A single arginine on the target meets both ends of the starting binder, a 65-residue minibinder built from two helices. The target is a cell wall galactomannoprotein from Nectriaceae, and the sequence shown may be one domain of it.

Target sequence: MHFKILAFIVAALAAAAQAEHSAQNIVSSLSKVSGLVRAATKTADSIGGNSYRGAVPRLVINTRNIIGLLTGEVQNSLAGLGSIGGDNDDEDICEAFNKFTKTQTKFLGTIASKGDVLTGGPAELVIANILHALKGGVDGVAAGVIDGAPTCQTAAANKKALDEALDEALESIS

Starting binder: SYEELLKAFKKAMLDLIKERIAFLEAKIASPKTSKEQKKANKKSIKYLEKAQKAVEELYEELMAQ

Modelled complex:
Amino acid sequence: MHFKILAFIVAALAAAAQAEHSAQNIVSSLSKVSGLVRAATKTADSIGGNSYRGAVPRLVINTRNIIGLLTGEVQNSLAGLGSIGGDNDDEDICEAFNKFTKTQTKFLGTIASKGDVLTGGPAELVIANILHALKGGVDGVAAGVIDGAPTCQTAAANKKALDEALDEALESIS
Amino acid sequence: SYEELLKAFKKAMLDLIKERIAFLEAKIASPKTSKEQKKANKKSIKYLEKAQKAVEELYEELMAQ
């Protein structure tokens, strides 16, 4: 009786510590990718006129790095999150995801504003392809937050906003 | 240099597209993949092959300037 109760308490304490560590990793990695998205937004904003020739290649490289973080570090951290997280852990993840969503939708809106410049040549299909890849990374992170931070009330609305921003960006260059 | 930027861009895109094609081919080969998803994955591969050509075309266009 006491041995089984003690083993359960020790296992519960170890799992709680692991969940807190995983939540901090998620917040840190979401902040890191948000920084890359802000830098990519500056690149996207510079598209036009004589800056097209440098900005499009840089944007592709920037966005590939964002995709790499989303599909690797961020999604792996979210997949490691157990059901034993507390409301405080969910709140921190939720806030980081709110900030990521705002930053990511601004990036996508900036790309959408360049639709006229990006349409009509091989850049159109190149950018459309990188945005489709970005959608996969974003969807995986959103699903991970919804599943791993179930008390985050804004997560579903954030996913919808990201989906709409991606669809609008893709439509603007079609 | 600008040429180095363009080479990095081309490599980055072609590597990403190859990884995505390899992922989709693995999904098509899986017995867990539905017939409908298998068909959709094959369409996605054709789109990616067109994107490979667009990467090459953009690269050549920018290099020629």

Each effect rests on how a predicted interface is rated, so structures and outcomes alike are computed, not measured.

The arginine is R53, which forms hydrogen bonds with binder Y2, L62 and Q65. It belongs to a helical site made of two stretches of the target, Y52 to I67 and P122 to A133. The binder's first helix lays L5, L6, F9 and M13 across a nonpolar patch formed by P57, V60, I61, V126 and I130, and its E19 makes a salt bridge with target R64. The second helix runs along target P122, L125, N129 and H132.

Every step alters the template, meaning the best design so far, and is compared with it.

## Step 1: L6N, R20L, L58K and L62R

Together, L6N, R20L, L58K and L62R are expected to reduce affinity sharply. The variant cannot be placed reliably on the target. In the template, binder L6 and L62 lie against target P57, L58 covers P122, A123 and V126, and R20 donates a hydrogen bond to the N129 backbone. Polar or charged groups probably suit the leucine sites poorly, and R62 may repel target R53, but no single change can be blamed.

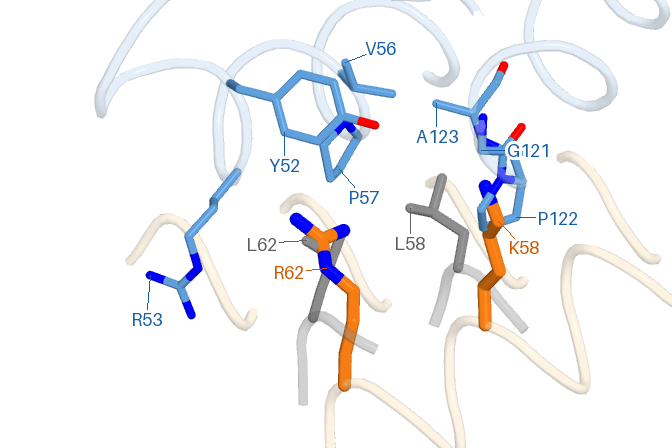
L58K and L62R laid onto the template's pose, with old side chains gray, new ones orange and target residues, including R53, P57, P122 and A123, blue. Only one of the repeated predictions is pictured each time, with dashes for its possible hydrogen bonds; a bond that most other predictions lack is treated as absent in the text.

## Step 2: A54M

A54M, in the second helix, is expected to reduce affinity greatly. Binder A54 sits against target P122 and L125, whereas M54 meets I5 and F8, near the target's N-terminus, in a different binding pose. The original site may have too little room for methionine.

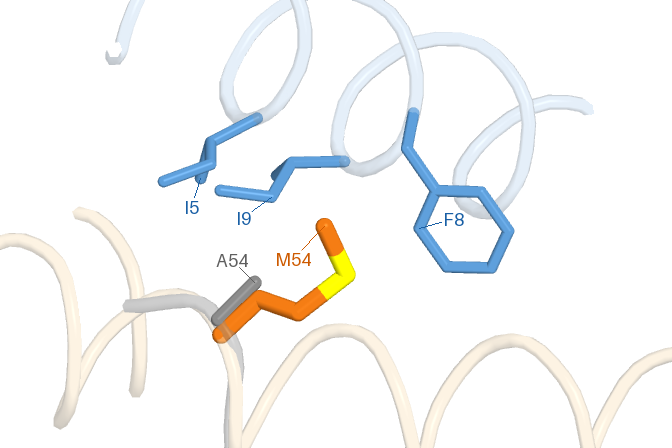
A54M with target I5, F8 and I9, the template overlaid on the variant's pose.

## Step 3: L6V

With L6V in the first helix, expected affinity is about the same, and the template stays. The leucine rests on target P57, while the shorter valine only grazes V126. The pose shifts, and binder Y2 loses its contact with R53, including the hydrogen bond. These interactions appear dispensable, at least in the shifted pose.

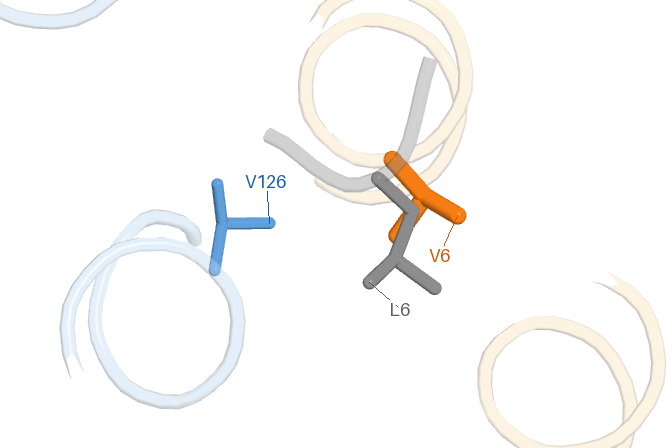
L6V with target V126, the template overlaid on the variant's pose.

## Step 4: A54Y

A large reduction in affinity is expected from A54Y. No dependable pose emerges, so the tyrosine's contacts are unknown. As with methionine, a likely reason is that a large side chain crowds the spot where alanine's methyl group meets target P122 and L125.

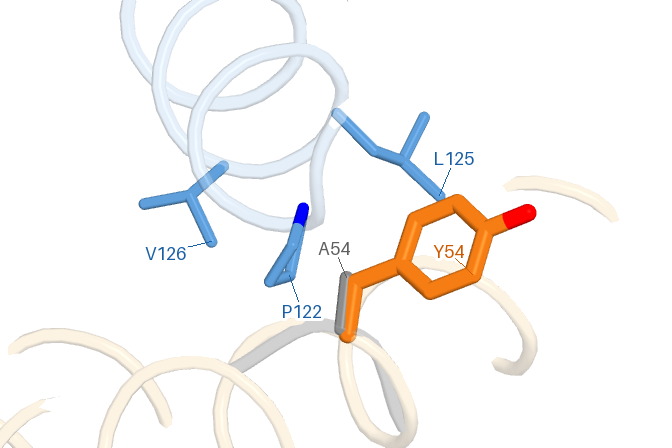
A54Y laid onto the template's pose, beside target P122, L125 and V126.

## Step 5: Y47F

Y47F is expected to enhance affinity, and the variant becomes the template. In the second helix, Y47 contacts target L125, N129 and H132 with no hydrogen bond seen. F47 keeps N129 and H132 and reaches A128, while binder V55 comes to rest on V126. Removing the hydroxyl may spare the cost of burying an unpaired polar group and let the ring settle more closely.

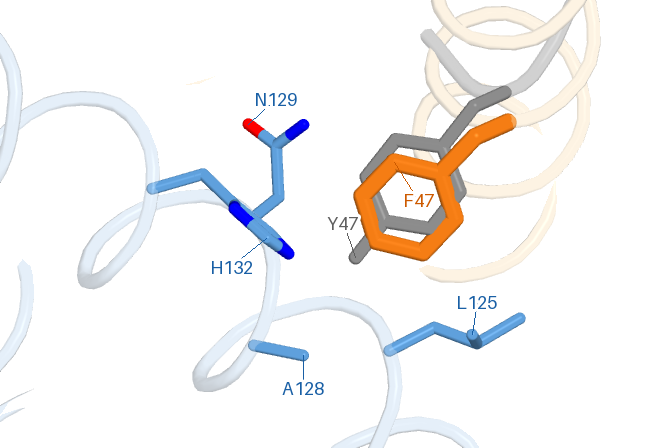
Y47F among target L125, A128, N129 and H132.

## Step 6: A8E, A12S, F23I and V55T

The combination of A8E, A12S, F23I and V55T is expected to enhance affinity, and all four changes are carried forward. Binder E8 lies against target I61, which the alanine only brushed, and S12 stays against R64. Position 23 has no consistent target contact before or after, and T55 touches V126 more lightly than valine did. A more polar surface near R64 could help, but the gain cannot be assigned to one change.

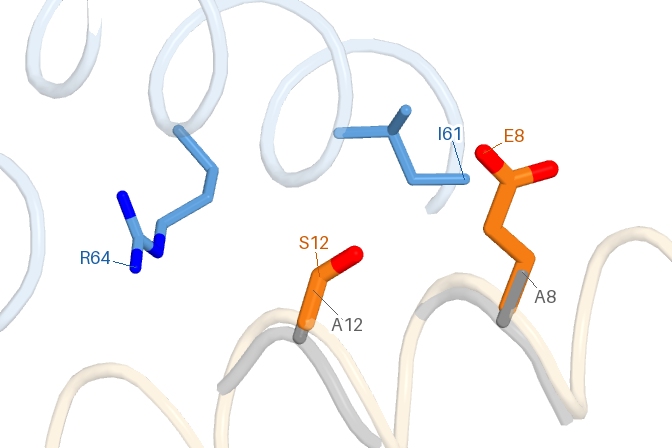
A12S and A8E beside target I61 and R64.

## Step 7: A51G

A51G, in the second helix, is expected to enhance affinity and joins the template. The alanine presses against target N129, whereas glycine only skims L125 and N129. Binder R20 also loses its hydrogen bond to the N129 backbone. The contacts do not explain the gain. Glycine usually destabilizes a helix, but here the missing methyl group may ease a tight approach to the target.

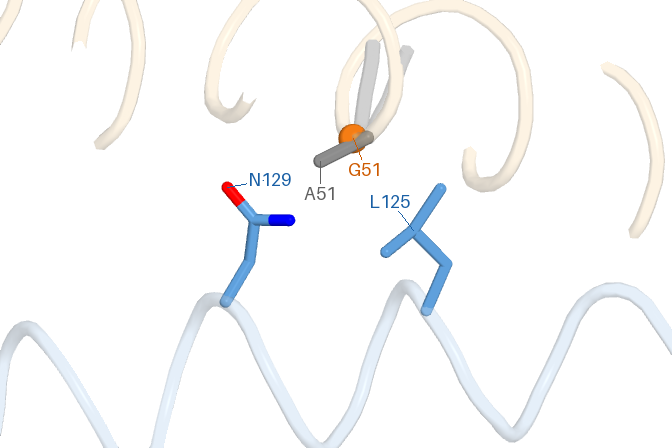
A51G opposite target L125 and N129.

## Step 8: E61F

Expected affinity is essentially unchanged by E61F, which is not kept. Near the end of the second helix, the glutamate scarcely reaches target P122, while phenylalanine lies against it. Binder L58 gains contact with V126, but A54 and E57 both lose P122. The ring seems to trade existing contacts for new ones.

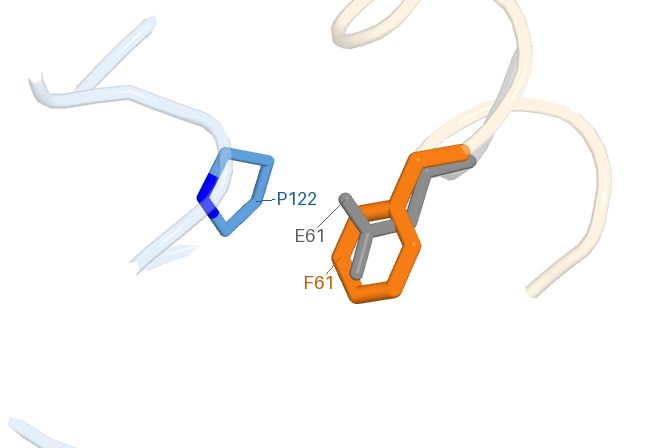
E61F next to target P122.

## Step 9: E8A

The reversion E8A has little expected effect on affinity, so the template retains E8. Contact with target I61 becomes marginal again, and the backbone of binder L62 loses its hydrogen bond to R53. Neither interaction seems essential here, which suggests that E8 was not the main source of the gain in step 6.

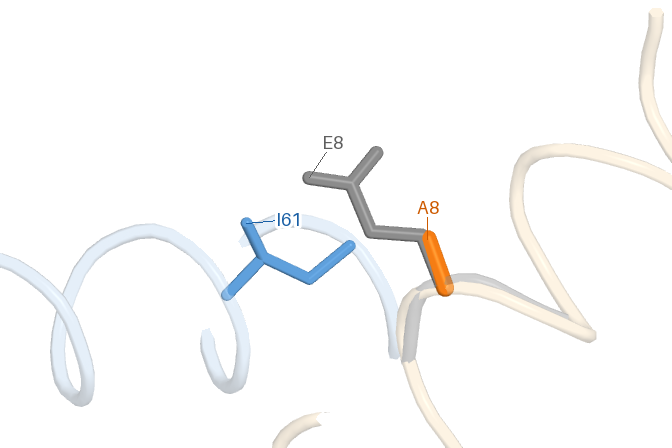
E8A next to target I61.

## Step 10: F9I, T55F, E61S and Q65D

Combining F9I, T55F, E61S and Q65D is expected to reduce affinity severely. The prediction yields no trustworthy arrangement of the complex. In the template, binder F9 spans target P57, V60, I61 and V126, and Q65 hydrogen bonds to R53, while T55 and E61 make only slight contact. Isoleucine may underfill the space of the F9 ring, and F55 may crowd V126, though this step cannot separate the effects.

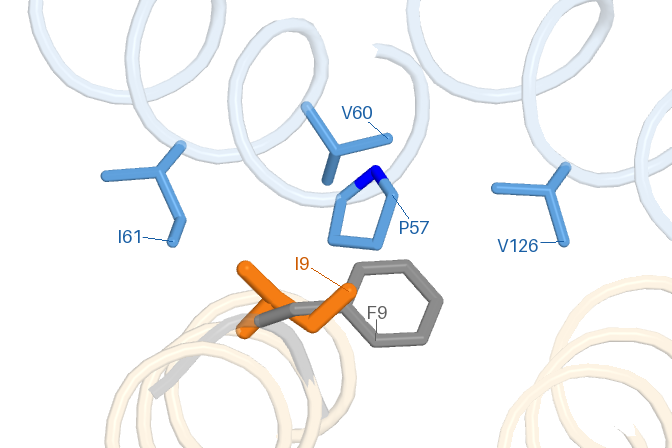
F9I laid onto the template's pose, among target P57, V60, I61 and V126.

## Step 11: K50L

K50L leaves expected affinity about level and is not adopted. Lysine and leucine alike only brush target L125 from the second helix. A nonpolar side chain probably gains little at a position too peripheral to bury it.

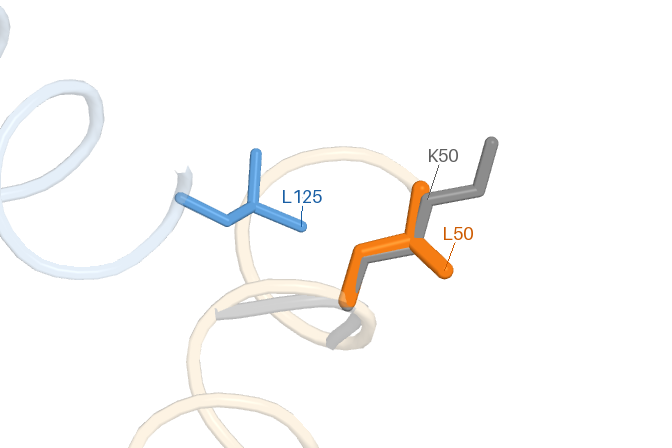
K50L near target L125.

## Step 12: R20Q

No appreciable difference in affinity is expected with R20Q, and the arginine stays. Both side chains rest against target A133 from the first helix. R20 has already lost its hydrogen bond to N129 in this template, and its positive charge appears unnecessary for the contact that remains.

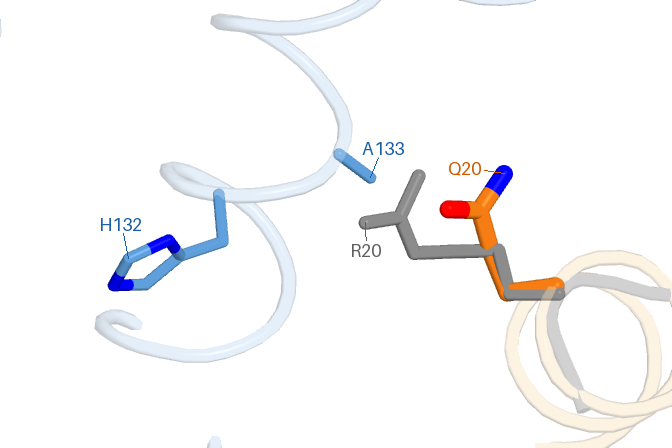
R20Q beside target H132 and A133.

## Step 13: M13E

M13E, in the first helix, is expected to leave affinity much as it is, so the template is unchanged. Methionine contacts target V60, V126, N129 and I130, and glutamate keeps only V60 and V126. Meanwhile, binder R20 regains its hydrogen bond to the N129 backbone and meets H132, and L58 reaches V126. These gains may offset the usual cost of putting a charge against nonpolar residues.

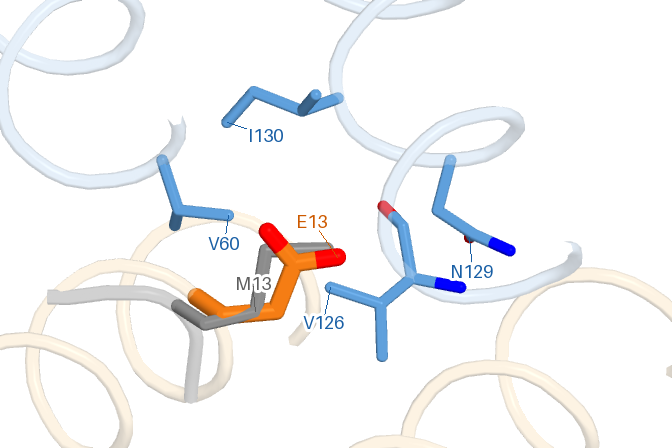
M13E among target V60, V126, N129 and I130.

## Step 14: E61Q

For E61Q, expected affinity matches the template's closely, and the change is set aside. Glutamine lies more fully against target P122 than glutamate does. As with phenylalanine in step 8, neither closer contact with the proline nor removal of the charge appears to matter much.

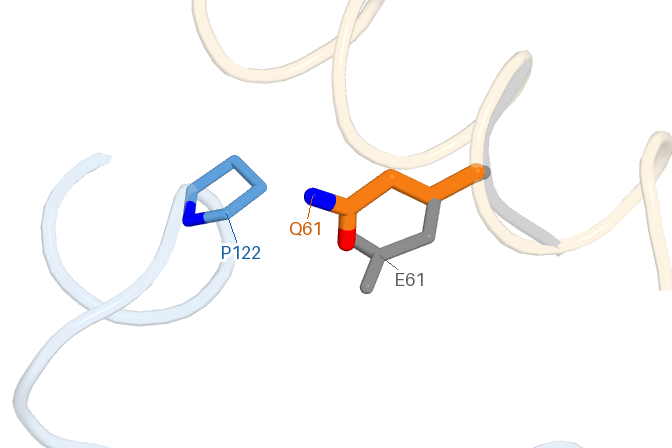
E61Q next to target P122.

## Step 15: A54Y

Made on the current template, A54Y is expected to reduce affinity, though less drastically than in step 4. This time the tyrosine occupies the alanine's site against target P122 and L125, but binder E57 loses contact with P122. The ring may wedge the second helix away from the target.

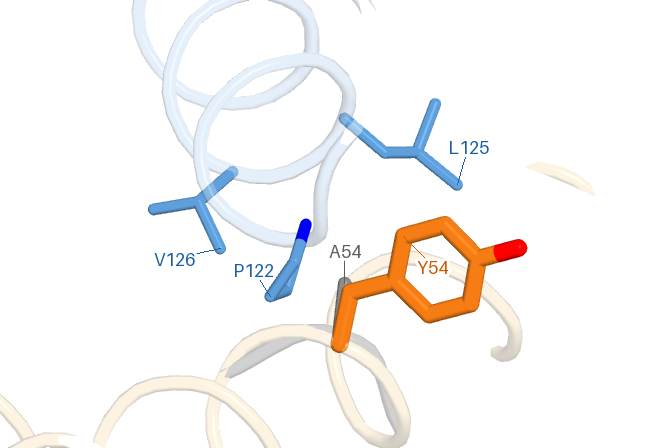
A54Y beside target P122, L125 and V126.

## Step 16: E57I

The change E57I is about neutral for expected affinity and is not carried forward. Both glutamate and isoleucine lean on target P122 from the second helix. The proline's ring probably needs only a few side-chain carbons to lie against, which either residue supplies.

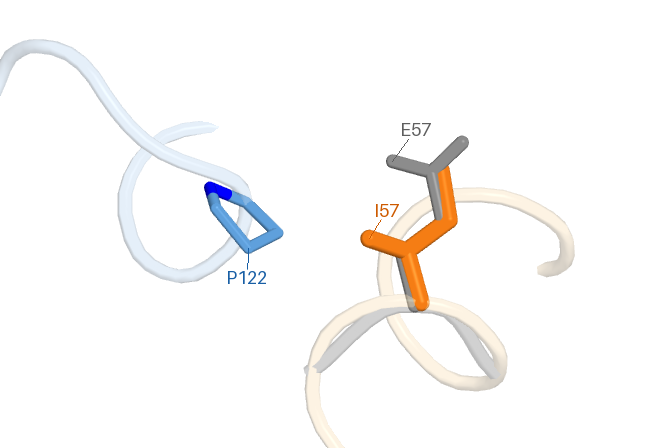
E57I next to target P122.

## Step 17: A54D

A54D is expected to reduce affinity. Aspartate touches target P122 and L125 just as alanine does, but neither offers a charged partner for its carboxylate, which is costly to strip of water. Taken with methionine and tyrosine, the result suggests a snug, nonpolar site that accepts neither extra bulk nor negative charge well.

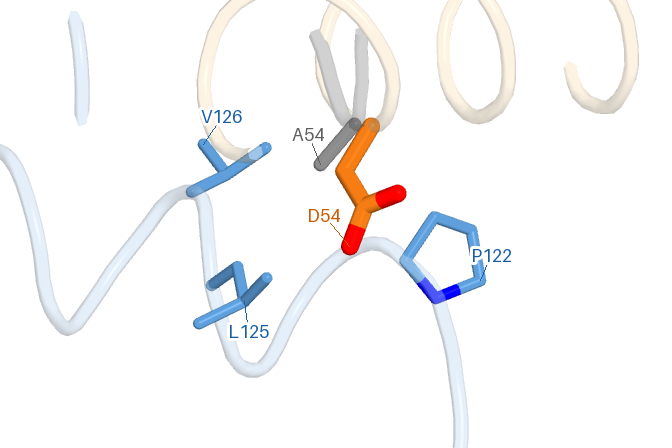
A54D beside target P122, L125 and V126.

## Step 18: L5H, F9P, E57Q and Q65L

A steep reduction in affinity is expected when L5H, F9P, E57Q and Q65L are made together. The variant's position on the target is left unresolved. In the template, binder L5 lies on target P57 and R58, F9 covers the nonpolar patch, E57 meets P122, and Q65 hydrogen bonds to R53. Proline removes the aromatic ring and is likely to disrupt the first helix, and leucine cannot make glutamine's side-chain hydrogen bonds. The share of each change is unknown.

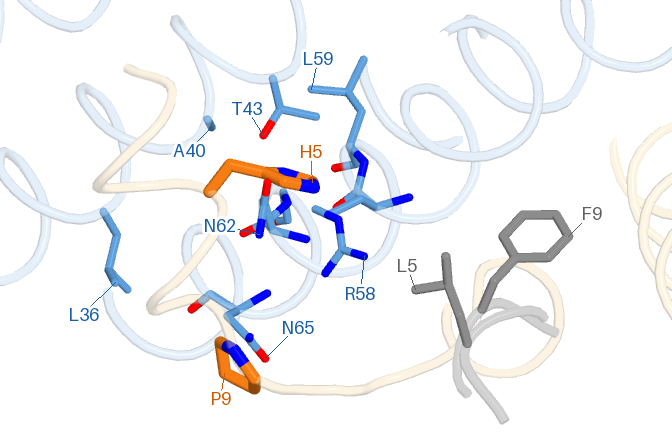
F9P and L5H laid onto the template's pose, with target residues including R58, L59, N62 and T63.

## The resulting design

The best design is the template established in step 7, which carries A8E, A12S, F23I, Y47F, A51G and V55T. Its interface is predicted with confidence, and its expected affinity is much higher than that of the starting binder.

Final binder: SYEELLKEFKKSMLDLIKERIAILEAKIASPKTSKEQKKANKKSIKFLEKGQKATEELYEELMAQ

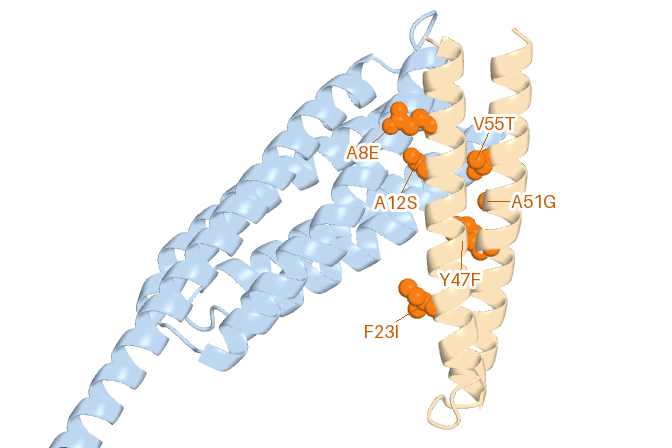
The whole final complex, with the target pale blue, the binder pale orange and side chains that differ from the start as orange spheres.

## What the predictions favor

The clearest preferences lie on the binder's second helix, where it faces target P122 to H132. The predictions favor phenylalanine over tyrosine at position 47, glycine over alanine at 51, and alanine over methionine, tyrosine or aspartate at 54. The pattern suggests a nonpolar ring followed by very small residues that let the helices approach closely.

The nonpolar patch around target P57, V60 and V126 is covered by binder L5, L6, F9, M13 and L62, with L58 alongside on P122 and A123. Every variant that replaces F9, or L58 and L62, fares far worse, so these side chains are best kept large and nonpolar, although none was tested alone. Polar interactions flank the patch, with E19 paired to target R64 and Y2, Q65 and the L62 backbone bonded to R53. Their individual worth is unproven, and the Y2 and L62 bonds can each be lost at little predicted cost.

Binder positions 6, 8, 13, 20, 50, 57 and 61 tolerate the single changes tried, and added hydrophobicity at 50, 57 or 61 brings no predicted benefit. The predictions argue chiefly against bulk or negative charge at position 54, and against sets of changes that strip large nonpolar side chains from the center of the interface.